Substitutions in a nanobody against a Streptobacillus phosphotransferase IIB subunit

The target is the lactose/cellobiose-specific IIB subunit of a Streptobacillus phosphotransferase system.

Target sequence: MKVLAVCGSGTGTSMILKTTMKKIVDKGIKIEIDTCTIDELSKKIEGVDIVVCSDKLAPKVDAKDKKLISVKNILDDVEVLEKLNETGLI

Starting nanobody, numbered sequentially along its chain: EVQLVESGGGVVQPGGSLRLSCAASGFTSPILMSYWYRQAAGIERELIASISNRGVTFYVDSVKGRFTISRDNSENTMYLQMNSLRAEDTGLYYCAKVTENDDPDDEDDEPKLYWGQGTLVTVSS

Every effect described here rests on an interface score from a structure prediction model, so structures and outcomes alike are computed rather than measured.

Q: Binder Met33, in CDR1, rests against target Leu75. What does p.Met33Trp do?

A: The mutant ranks lower than the starting design, which remains the running best. The model cannot place it reliably, so its contacts are unknown. The indole may be too bulky here.

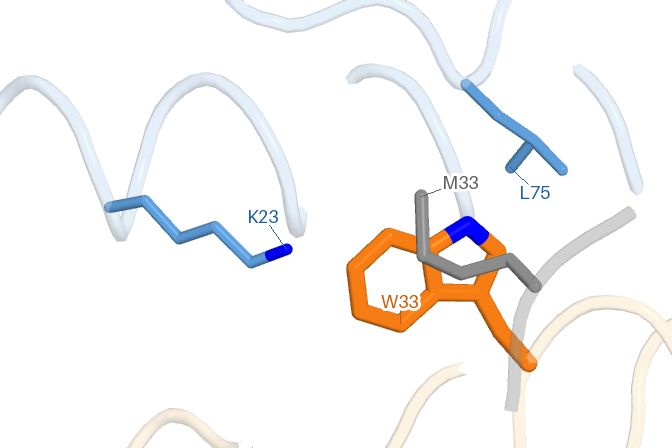
Binder p.Met33Trp, with the old side chain gray, the new one orange, and target Lys23 and Leu75 blue. Each close-up shows one of several predicted models, with close polar atoms joined by dashes; some don't hold up in repeat predictions, and the text doesn't count them.

Q: In CDR3, Asp108 and Glu110 both touch target Gly8. The first hydrogen-bonds to target Ser9, the second to target Thr13 and the Gly8 backbone. What follows from p.Asp108Ser with p.Glu110Thr?

A: Predicted binding is about the same, and neither substitution is kept. The binder shifts, with Ser108 grazing target Lys56 and Thr110 grazing target Thr11 and Thr13. The contacts do not explain why the lost bonds cost so little.

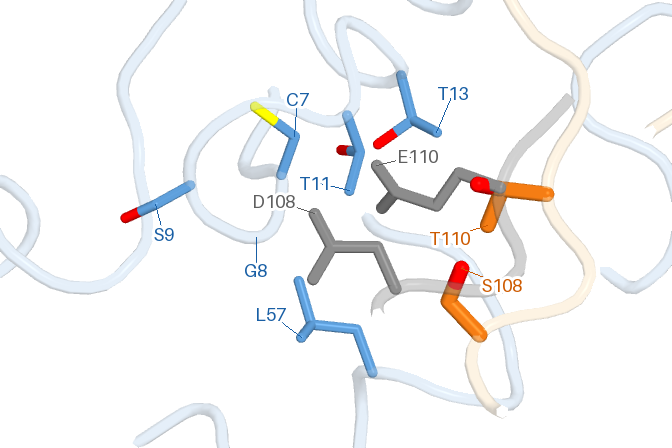
Binder p.Asp108Ser and p.Glu110Thr with target Gly8, Ser9, Thr11 and Thr13.

Q: Binder Tyr35 in CDR1 lies against target Thr19, and Phe58 in CDR2 against target Lys23. How do p.Tyr35Gln and p.Phe58Trp fare together?

A: They rank about level with the running best, which stays. Gln35 hardly reaches Thr19, while Trp58 keeps Lys23 and hydrogen-bonds to target Asp26. Binder Glu110 gains a bond to target Ser54, but binder Trp115 leaves target Met15. Gains and losses may cancel.

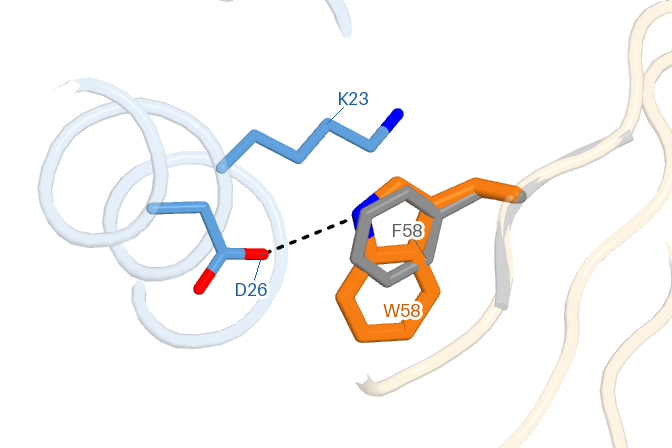
Binder p.Phe58Trp with target Lys23 and Asp26, the old binder laid onto the new pose.

Q: What if p.Glu110Tyr replaces the carboxylate bonded to target Gly8 and Thr13?

A: The score barely moves, and the mutant is set aside. Tyr110 sits against target Ser54 without those hydrogen bonds, and binder Asp109 loses its salt bridge to target Lys56. Ring packing may compensate.

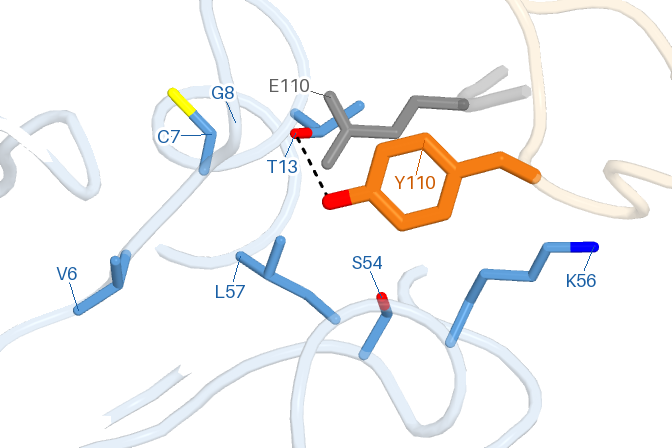
Binder p.Glu110Tyr with target Gly8, Thr13, Ser54 and Lys56.

Q: Val98 in CDR3 contacts target Ile16. What is the effect of p.Val98Ala?

A: The modelled interface is about as good as before, and valine stays. Alanine only brushes target Ile16 and Leu75, and binder Asp109 again loses its bridge to target Lys56. Valine's extra methyl groups seem to contribute little here.

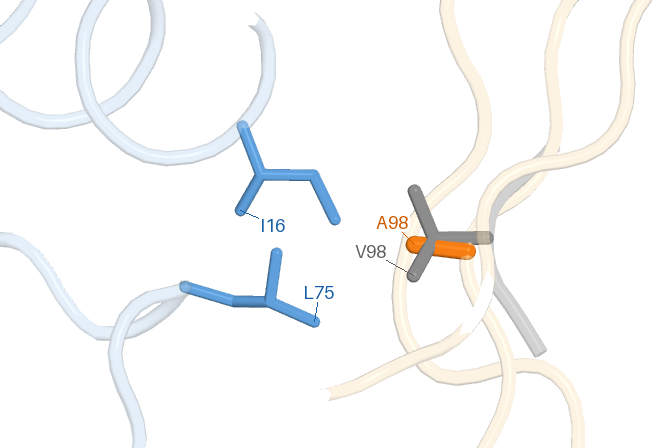
Binder p.Val98Ala with target Ile16 and Leu75.

Q: Binder Met33 meets target Leu75, while Tyr59 in CDR2 just reaches target Asp26. What comes of p.Met33Ser with p.Tyr59Arg?

A: The ranking is essentially unchanged, so neither is carried forward. Neither new residue holds a steady contact with the target, suggesting that the methionine's packing is dispensable.

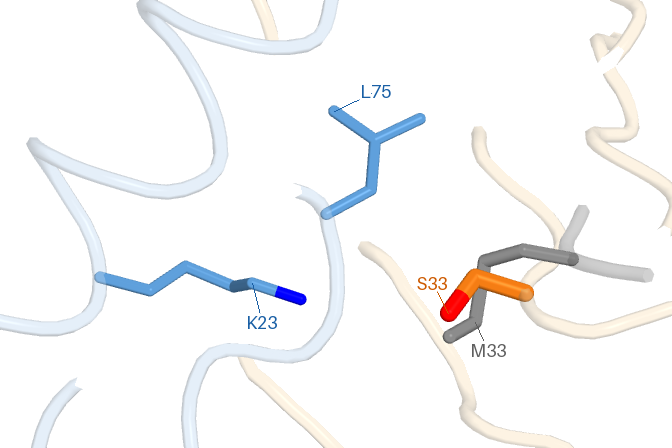
Binder p.Met33Ser with target Lys23 and Leu75.

Q: Binder Asp108 engages target Gly8 and Ser9, and Leu113, also in CDR3, touches target Ile16. How does the mutant with p.Asp108Tyr and p.Leu113Ile compare?

A: It is superior by the score and becomes the running best. Tyr108 gives up the Ser9 hydrogen bonds but spreads across target Gly8, Leu57 and Lys60, while Ile113 meets target Gly12. Binder Glu107 also gains a salt bridge to Lys60. The broad ring plausibly helps, though the two substitutions are not separated.

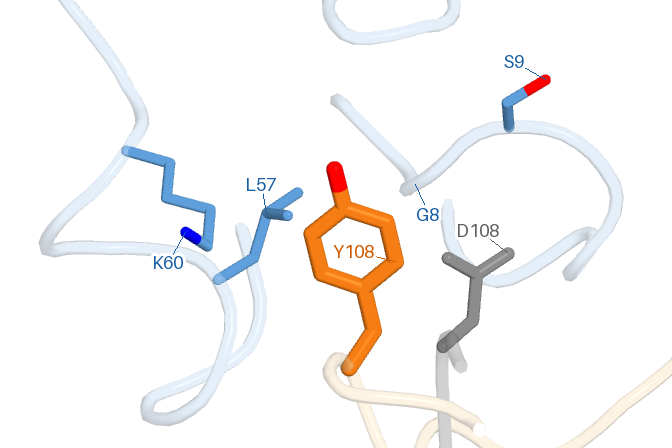
Binder p.Asp108Tyr with target Gly8, Ser9, Leu57 and Lys60.

Q: Binder Phe58 now lies on target Lys23 and Asp26, and binder Val98 on target Ile16. What happens with p.Phe58Arg and p.Val98Phe?

A: Predicted binding is far weaker, and the pair is dropped. No trustworthy pose emerges. Arginine might repel Lys23, or phenylalanine might crowd Ile16, but neither can be singled out.

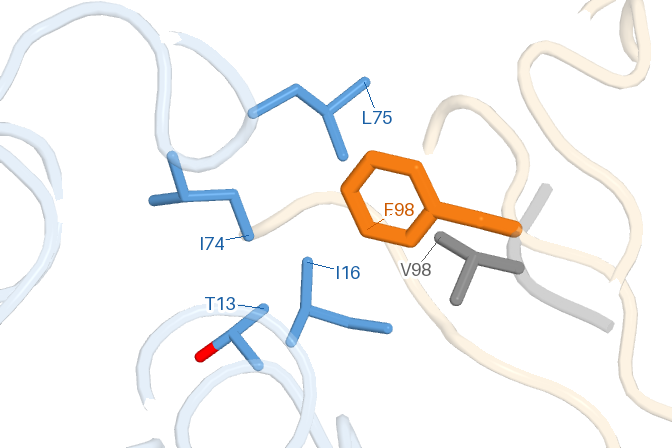
Binder p.Val98Phe with target Thr13, Ile16, Ile74 and Leu75.

Q: Binder Phe58 has those same partners, and binder Glu110 now hydrogen-bonds to target Gly8, Thr11, Thr13 and Ser54. What do p.Phe58Gln and p.Glu110Gln bring?

A: The modelled interface deteriorates, and the running best stands. Gln58 hydrogen-bonds to target Lys23, but Gln110 merely skims target Lys56 and Ile74. The target's loop around Gly8 may prefer a carboxylate to a neutral amide, although losing the ring at 58 could also matter.

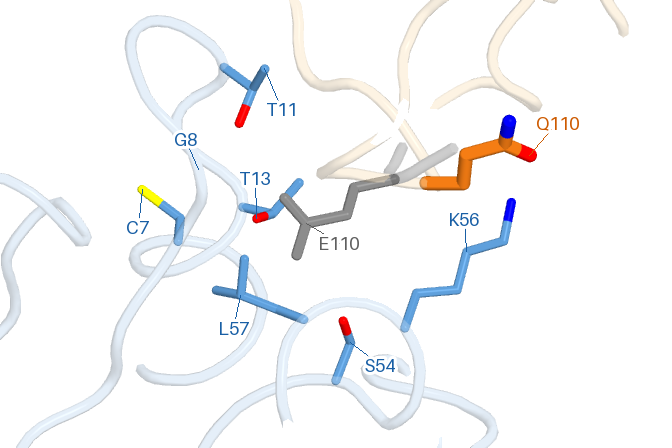
Binder p.Glu110Gln with target Gly8, Thr11, Thr13 and Ser54.

Q: How does p.Glu110Asp alone fare at that site among target Gly8, Thr11, Thr13 and Ser54?

A: It ranks lower and is not kept. Asp110 bonds to the backbone of target Gly8 and Ser9 but no longer to Thr11, Thr13 or Ser54. Since the charge is unchanged, the shorter reach is the likely cause.

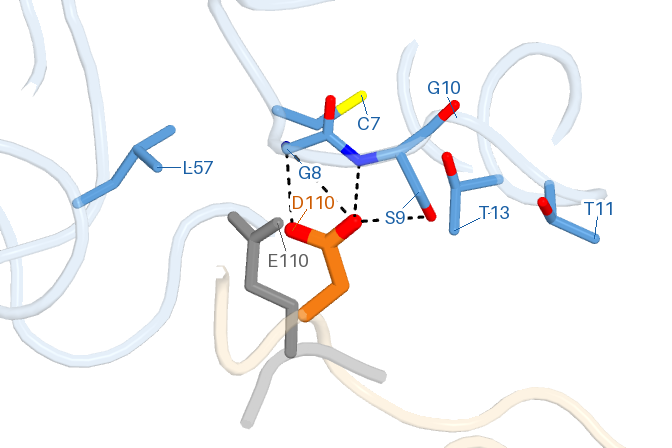
Binder p.Glu110Asp with target Gly8, Ser9, Thr11 and Thr13.

Q: Binder Tyr108 covers target Gly8, Leu57 and Lys60, while binder Glu110 holds the Gly8 loop. What about p.Tyr108Thr with p.Glu110Asp?

A: By the score this mutant is inferior, and it is discarded. In a shifted pose, both new residues gather at target Gly8 and Ser9, and position 108 loses Leu57 and Lys60. The aspartate is unfavorable alone, so threonine's share is unclear.

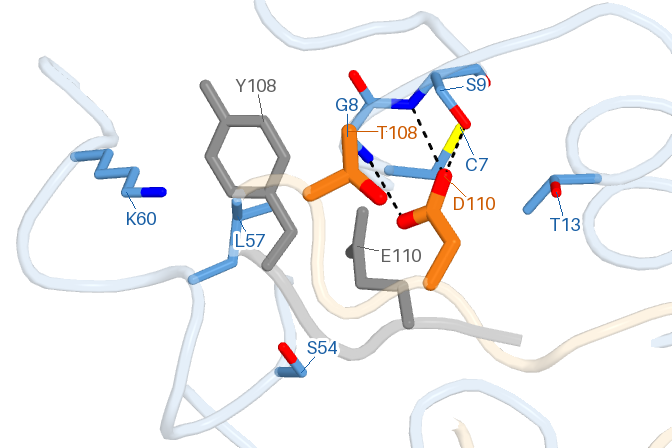
Binder p.Tyr108Thr and p.Glu110Asp with target Gly8, Ser9, Leu57 and Lys60.

Q: Leu32 in CDR1 leans on target Leu75, and binder Ile113 on target Gly12. What results from p.Leu32Arg with p.Ile113His?

A: The mutant ranks far lower and is dropped. Its placement is too uncertain to assign contacts. Both substitutions put polar groups where aliphatic side chains meet the target, which may spoil the fit at either site.

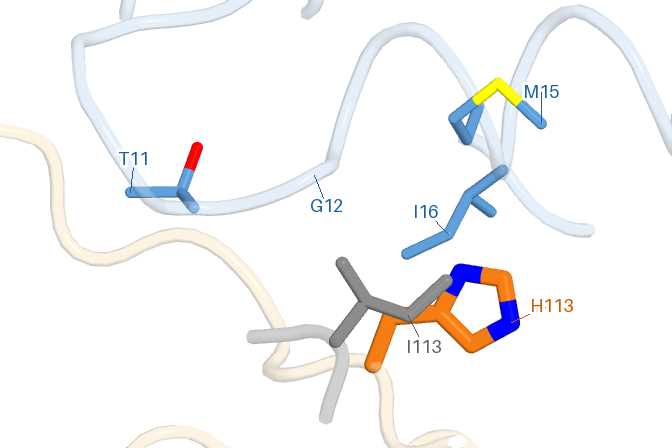
Binder p.Ile113His with target Thr11, Gly12, Met15 and Ile16.

Q: With binder Met33 on target Leu75 and binder Ile113 on target Gly12, what do p.Met33Glu and p.Ile113Leu do?

A: Predicted binding is stronger, making this the running best. Glu33 keeps Leu75 and forms a salt bridge with target Lys23. The restored Leu113 fits against target Gly12, Met15 and Ile16, and its backbone hydrogen-bonds to that of target Thr11. Charge pairing and leucine's different branching may both contribute.

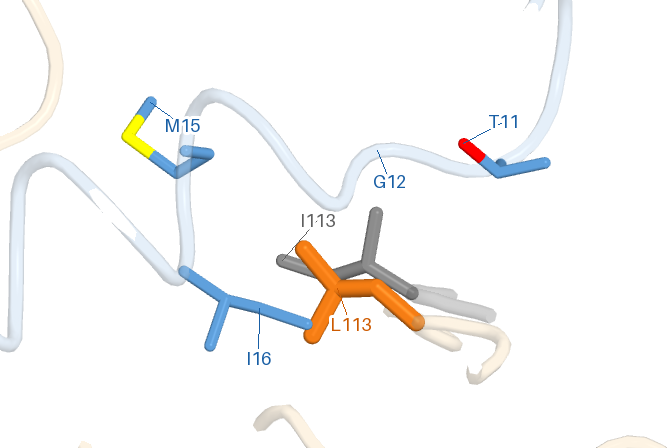
Binder p.Ile113Leu with target Thr11, Gly12, Met15 and Ile16.

Q: Pro111 in CDR3 touches target Thr13 and Ile74. What does p.Pro111Asn change?

A: The modelled interface improves, and the substitution joins the running best. Asn111 itself retains only Ile74, but its neighbors rearrange. Binder Asp106 gains a backbone hydrogen bond to target Lys56, and binder Asp109 trades its Lys56 salt bridge for bonds to target Gly8 and Thr11. Removing proline's constraint probably lets CDR3 settle differently.

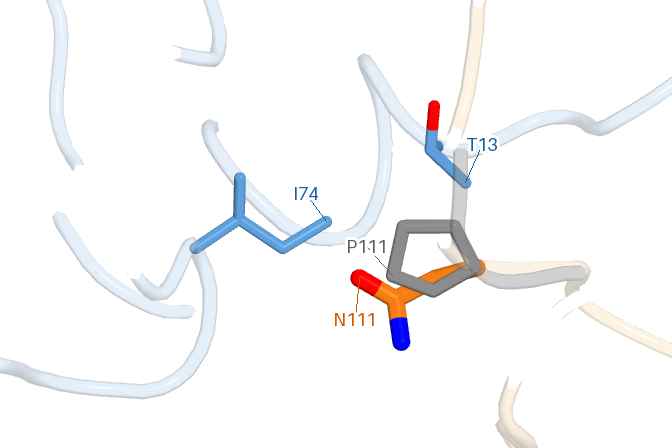
Binder p.Pro111Asn with target Thr13 and Ile74.

Q: Binder Glu33 now meets the target through its salt bridge with Lys23. How does p.Glu33Tyr compare?

A: It is far inferior by the score, so glutamate stays. Tyr33 lies on target Leu75 with no bridge, and binder Asp109 and Leu113 lose their bonds to target Thr11. Lost charge pairing is a likely cause, and the tryptophan result suggests that bulk also hurts.

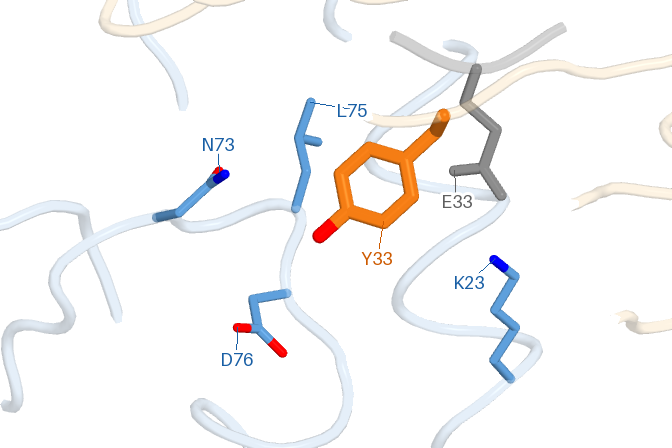
Binder p.Glu33Tyr with target Lys23 and Leu75.

Q: Binder Tyr108 now spans target Gly8, Ile38, Leu57 and Lys60, and binder Asn111 touches target Ile74. What follows from p.Tyr108Asp with p.Asn111Tyr?

A: Predicted binding weakens, and neither is kept. Asp108 forms a salt bridge with Lys60 but loses Ile38. Tyr111 keeps Ile74 and adds a backbone bond to target Thr13, while binder Asp106 loses its bond to target Lys56. The new bonds apparently do not repay the losses.

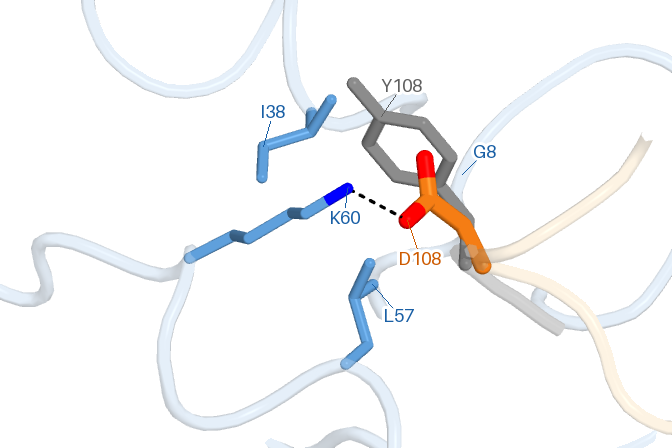
Binder p.Tyr108Asp with target Gly8, Ile38, Leu57 and Lys60.

Q: Asp106 in CDR3 has a backbone bond to target Lys56, and binder Asn111 sits on target Ile74. How do p.Asp106Thr and p.Asn111Phe fare?

A: The pair ranks lower, leaving the running best in place. Thr106 moves to target Thr11, and Phe111 covers target Ile74 and Leu75 with a backbone bond to Thr11. Binder Tyr108 slips off target Gly8 and Ile38, which may outweigh the added packing.

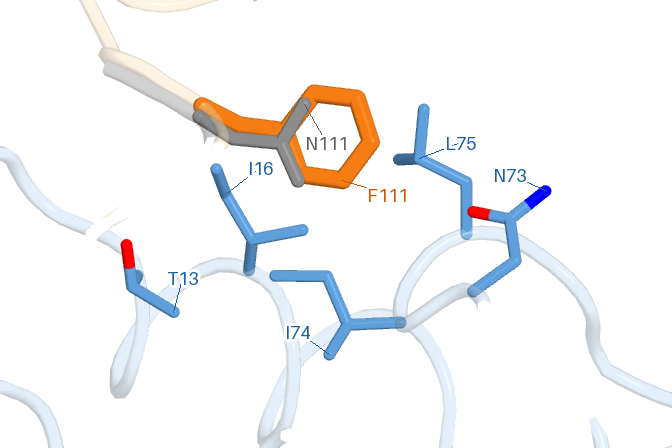
Binder p.Asn111Phe with target Ile74 and Leu75.

Q: Binder Tyr108 fills the target patch around Ile38 and Leu57, and binder Asp109 hydrogen-bonds to target Gly8, Thr11 and Thr13. What is the effect of p.Tyr108Asp with p.Asp109Ser?

A: The modelled interface deteriorates, and both are rejected. Asp108 touches Gly8 and makes a backbone bond to target Ser54, while Ser109 simply rests on Thr13. The ring packing and the acid's hydrogen bonds vanish together, so either loss could be responsible.

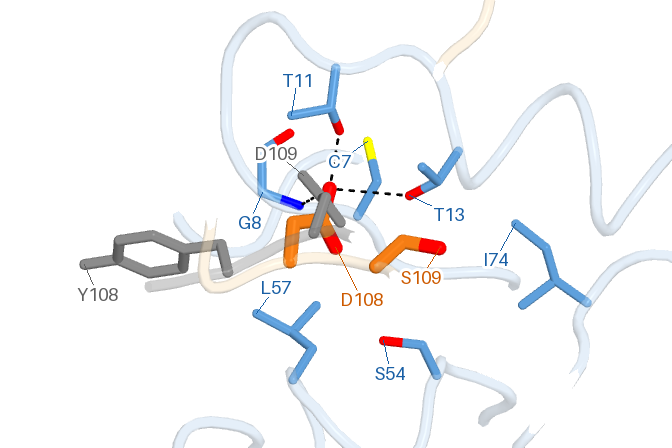
Binder p.Tyr108Asp and p.Asp109Ser with target Gly8, Thr11, Thr13 and Ser54.

Q: Binder Phe58 lies along target Lys23, and binder Asp106 bonds to target Lys56. What comes of p.Phe58Leu with p.Asp106Asn?

A: The mutant is inferior by the score and is not adopted. Leu58 still meets Lys23, but binder Ser50 loses its hydrogen bond to that lysine. Asn106 only grazes target Thr11, and binder Asp109 returns to Lys56 at the expense of its bonds to target Gly8 and Thr11. Either disturbance could explain the drop.

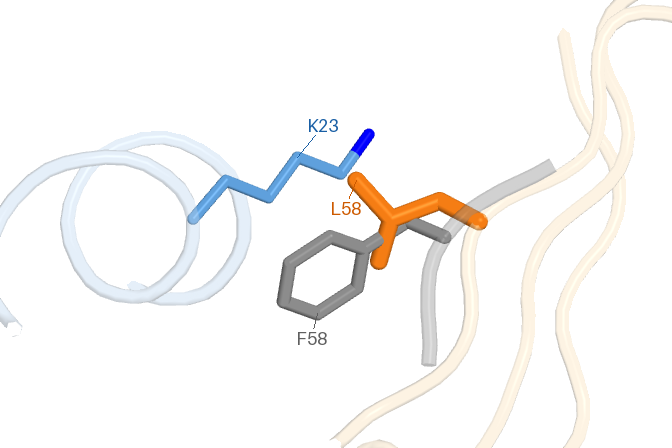
Binder p.Phe58Leu with target Lys23.

The best design overall carries p.Met33Glu, p.Asp108Tyr and p.Pro111Asn. It ranks far higher than the start, and its interface is predicted with confidence.

Final sequence: EVQLVESGGGVVQPGGSLRLSCAASGFTSPILESYWYRQAAGIERELIASISNRGVTFYVDSVKGRFTISRDNSENTMYLQMNSLRAEDTGLYYCAKVTENDDPDDEYDENKLYWGQGTLVTVSS

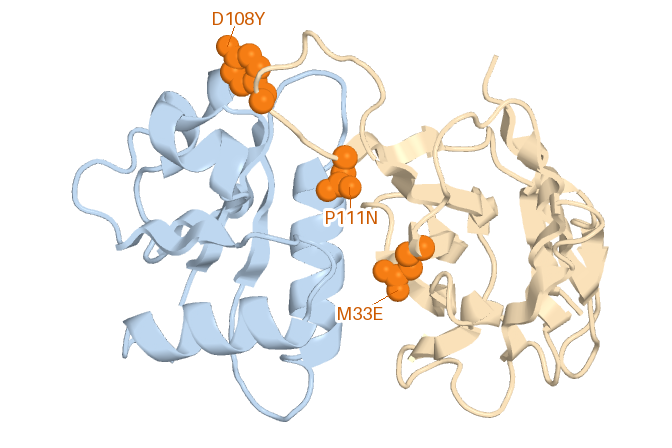
The whole final complex, with the target pale blue, the binder pale orange and side chains that differ from the start as orange spheres.

The predictions favor a binder that surrounds target Lys23 with an acid at position 33, supported by Ser50 and Phe58. In CDR3 they favor tyrosine at 108 over target Ile38, Leu57 and Lys60, and leucine at 113 against target Gly12, Met15 and Ile16, though both preferences come from paired substitutions. Asparagine is preferred to proline at 111. The higher-ranking designs also place a carboxylate at target Gly8, Thr11 and Thr13, supplied by Glu110 while Pro111 is present and by Asp109 afterward. Further packing comes from binder Leu32 and Val98 around target Leu75, and from binder Tyr35, Tyr37, Leu47 and Trp115 along the target helix bearing Met15 and Thr19.

The predictions disfavor large aromatics at binder position 33 and shortening Glu110 while it holds the target loop. With less certainty about individual causes, they also disfavor combinations that remove the Tyr108 ring, put aromatics at 111, replace Asp106, or pair Arg32 with His113 or Arg58 with Phe98.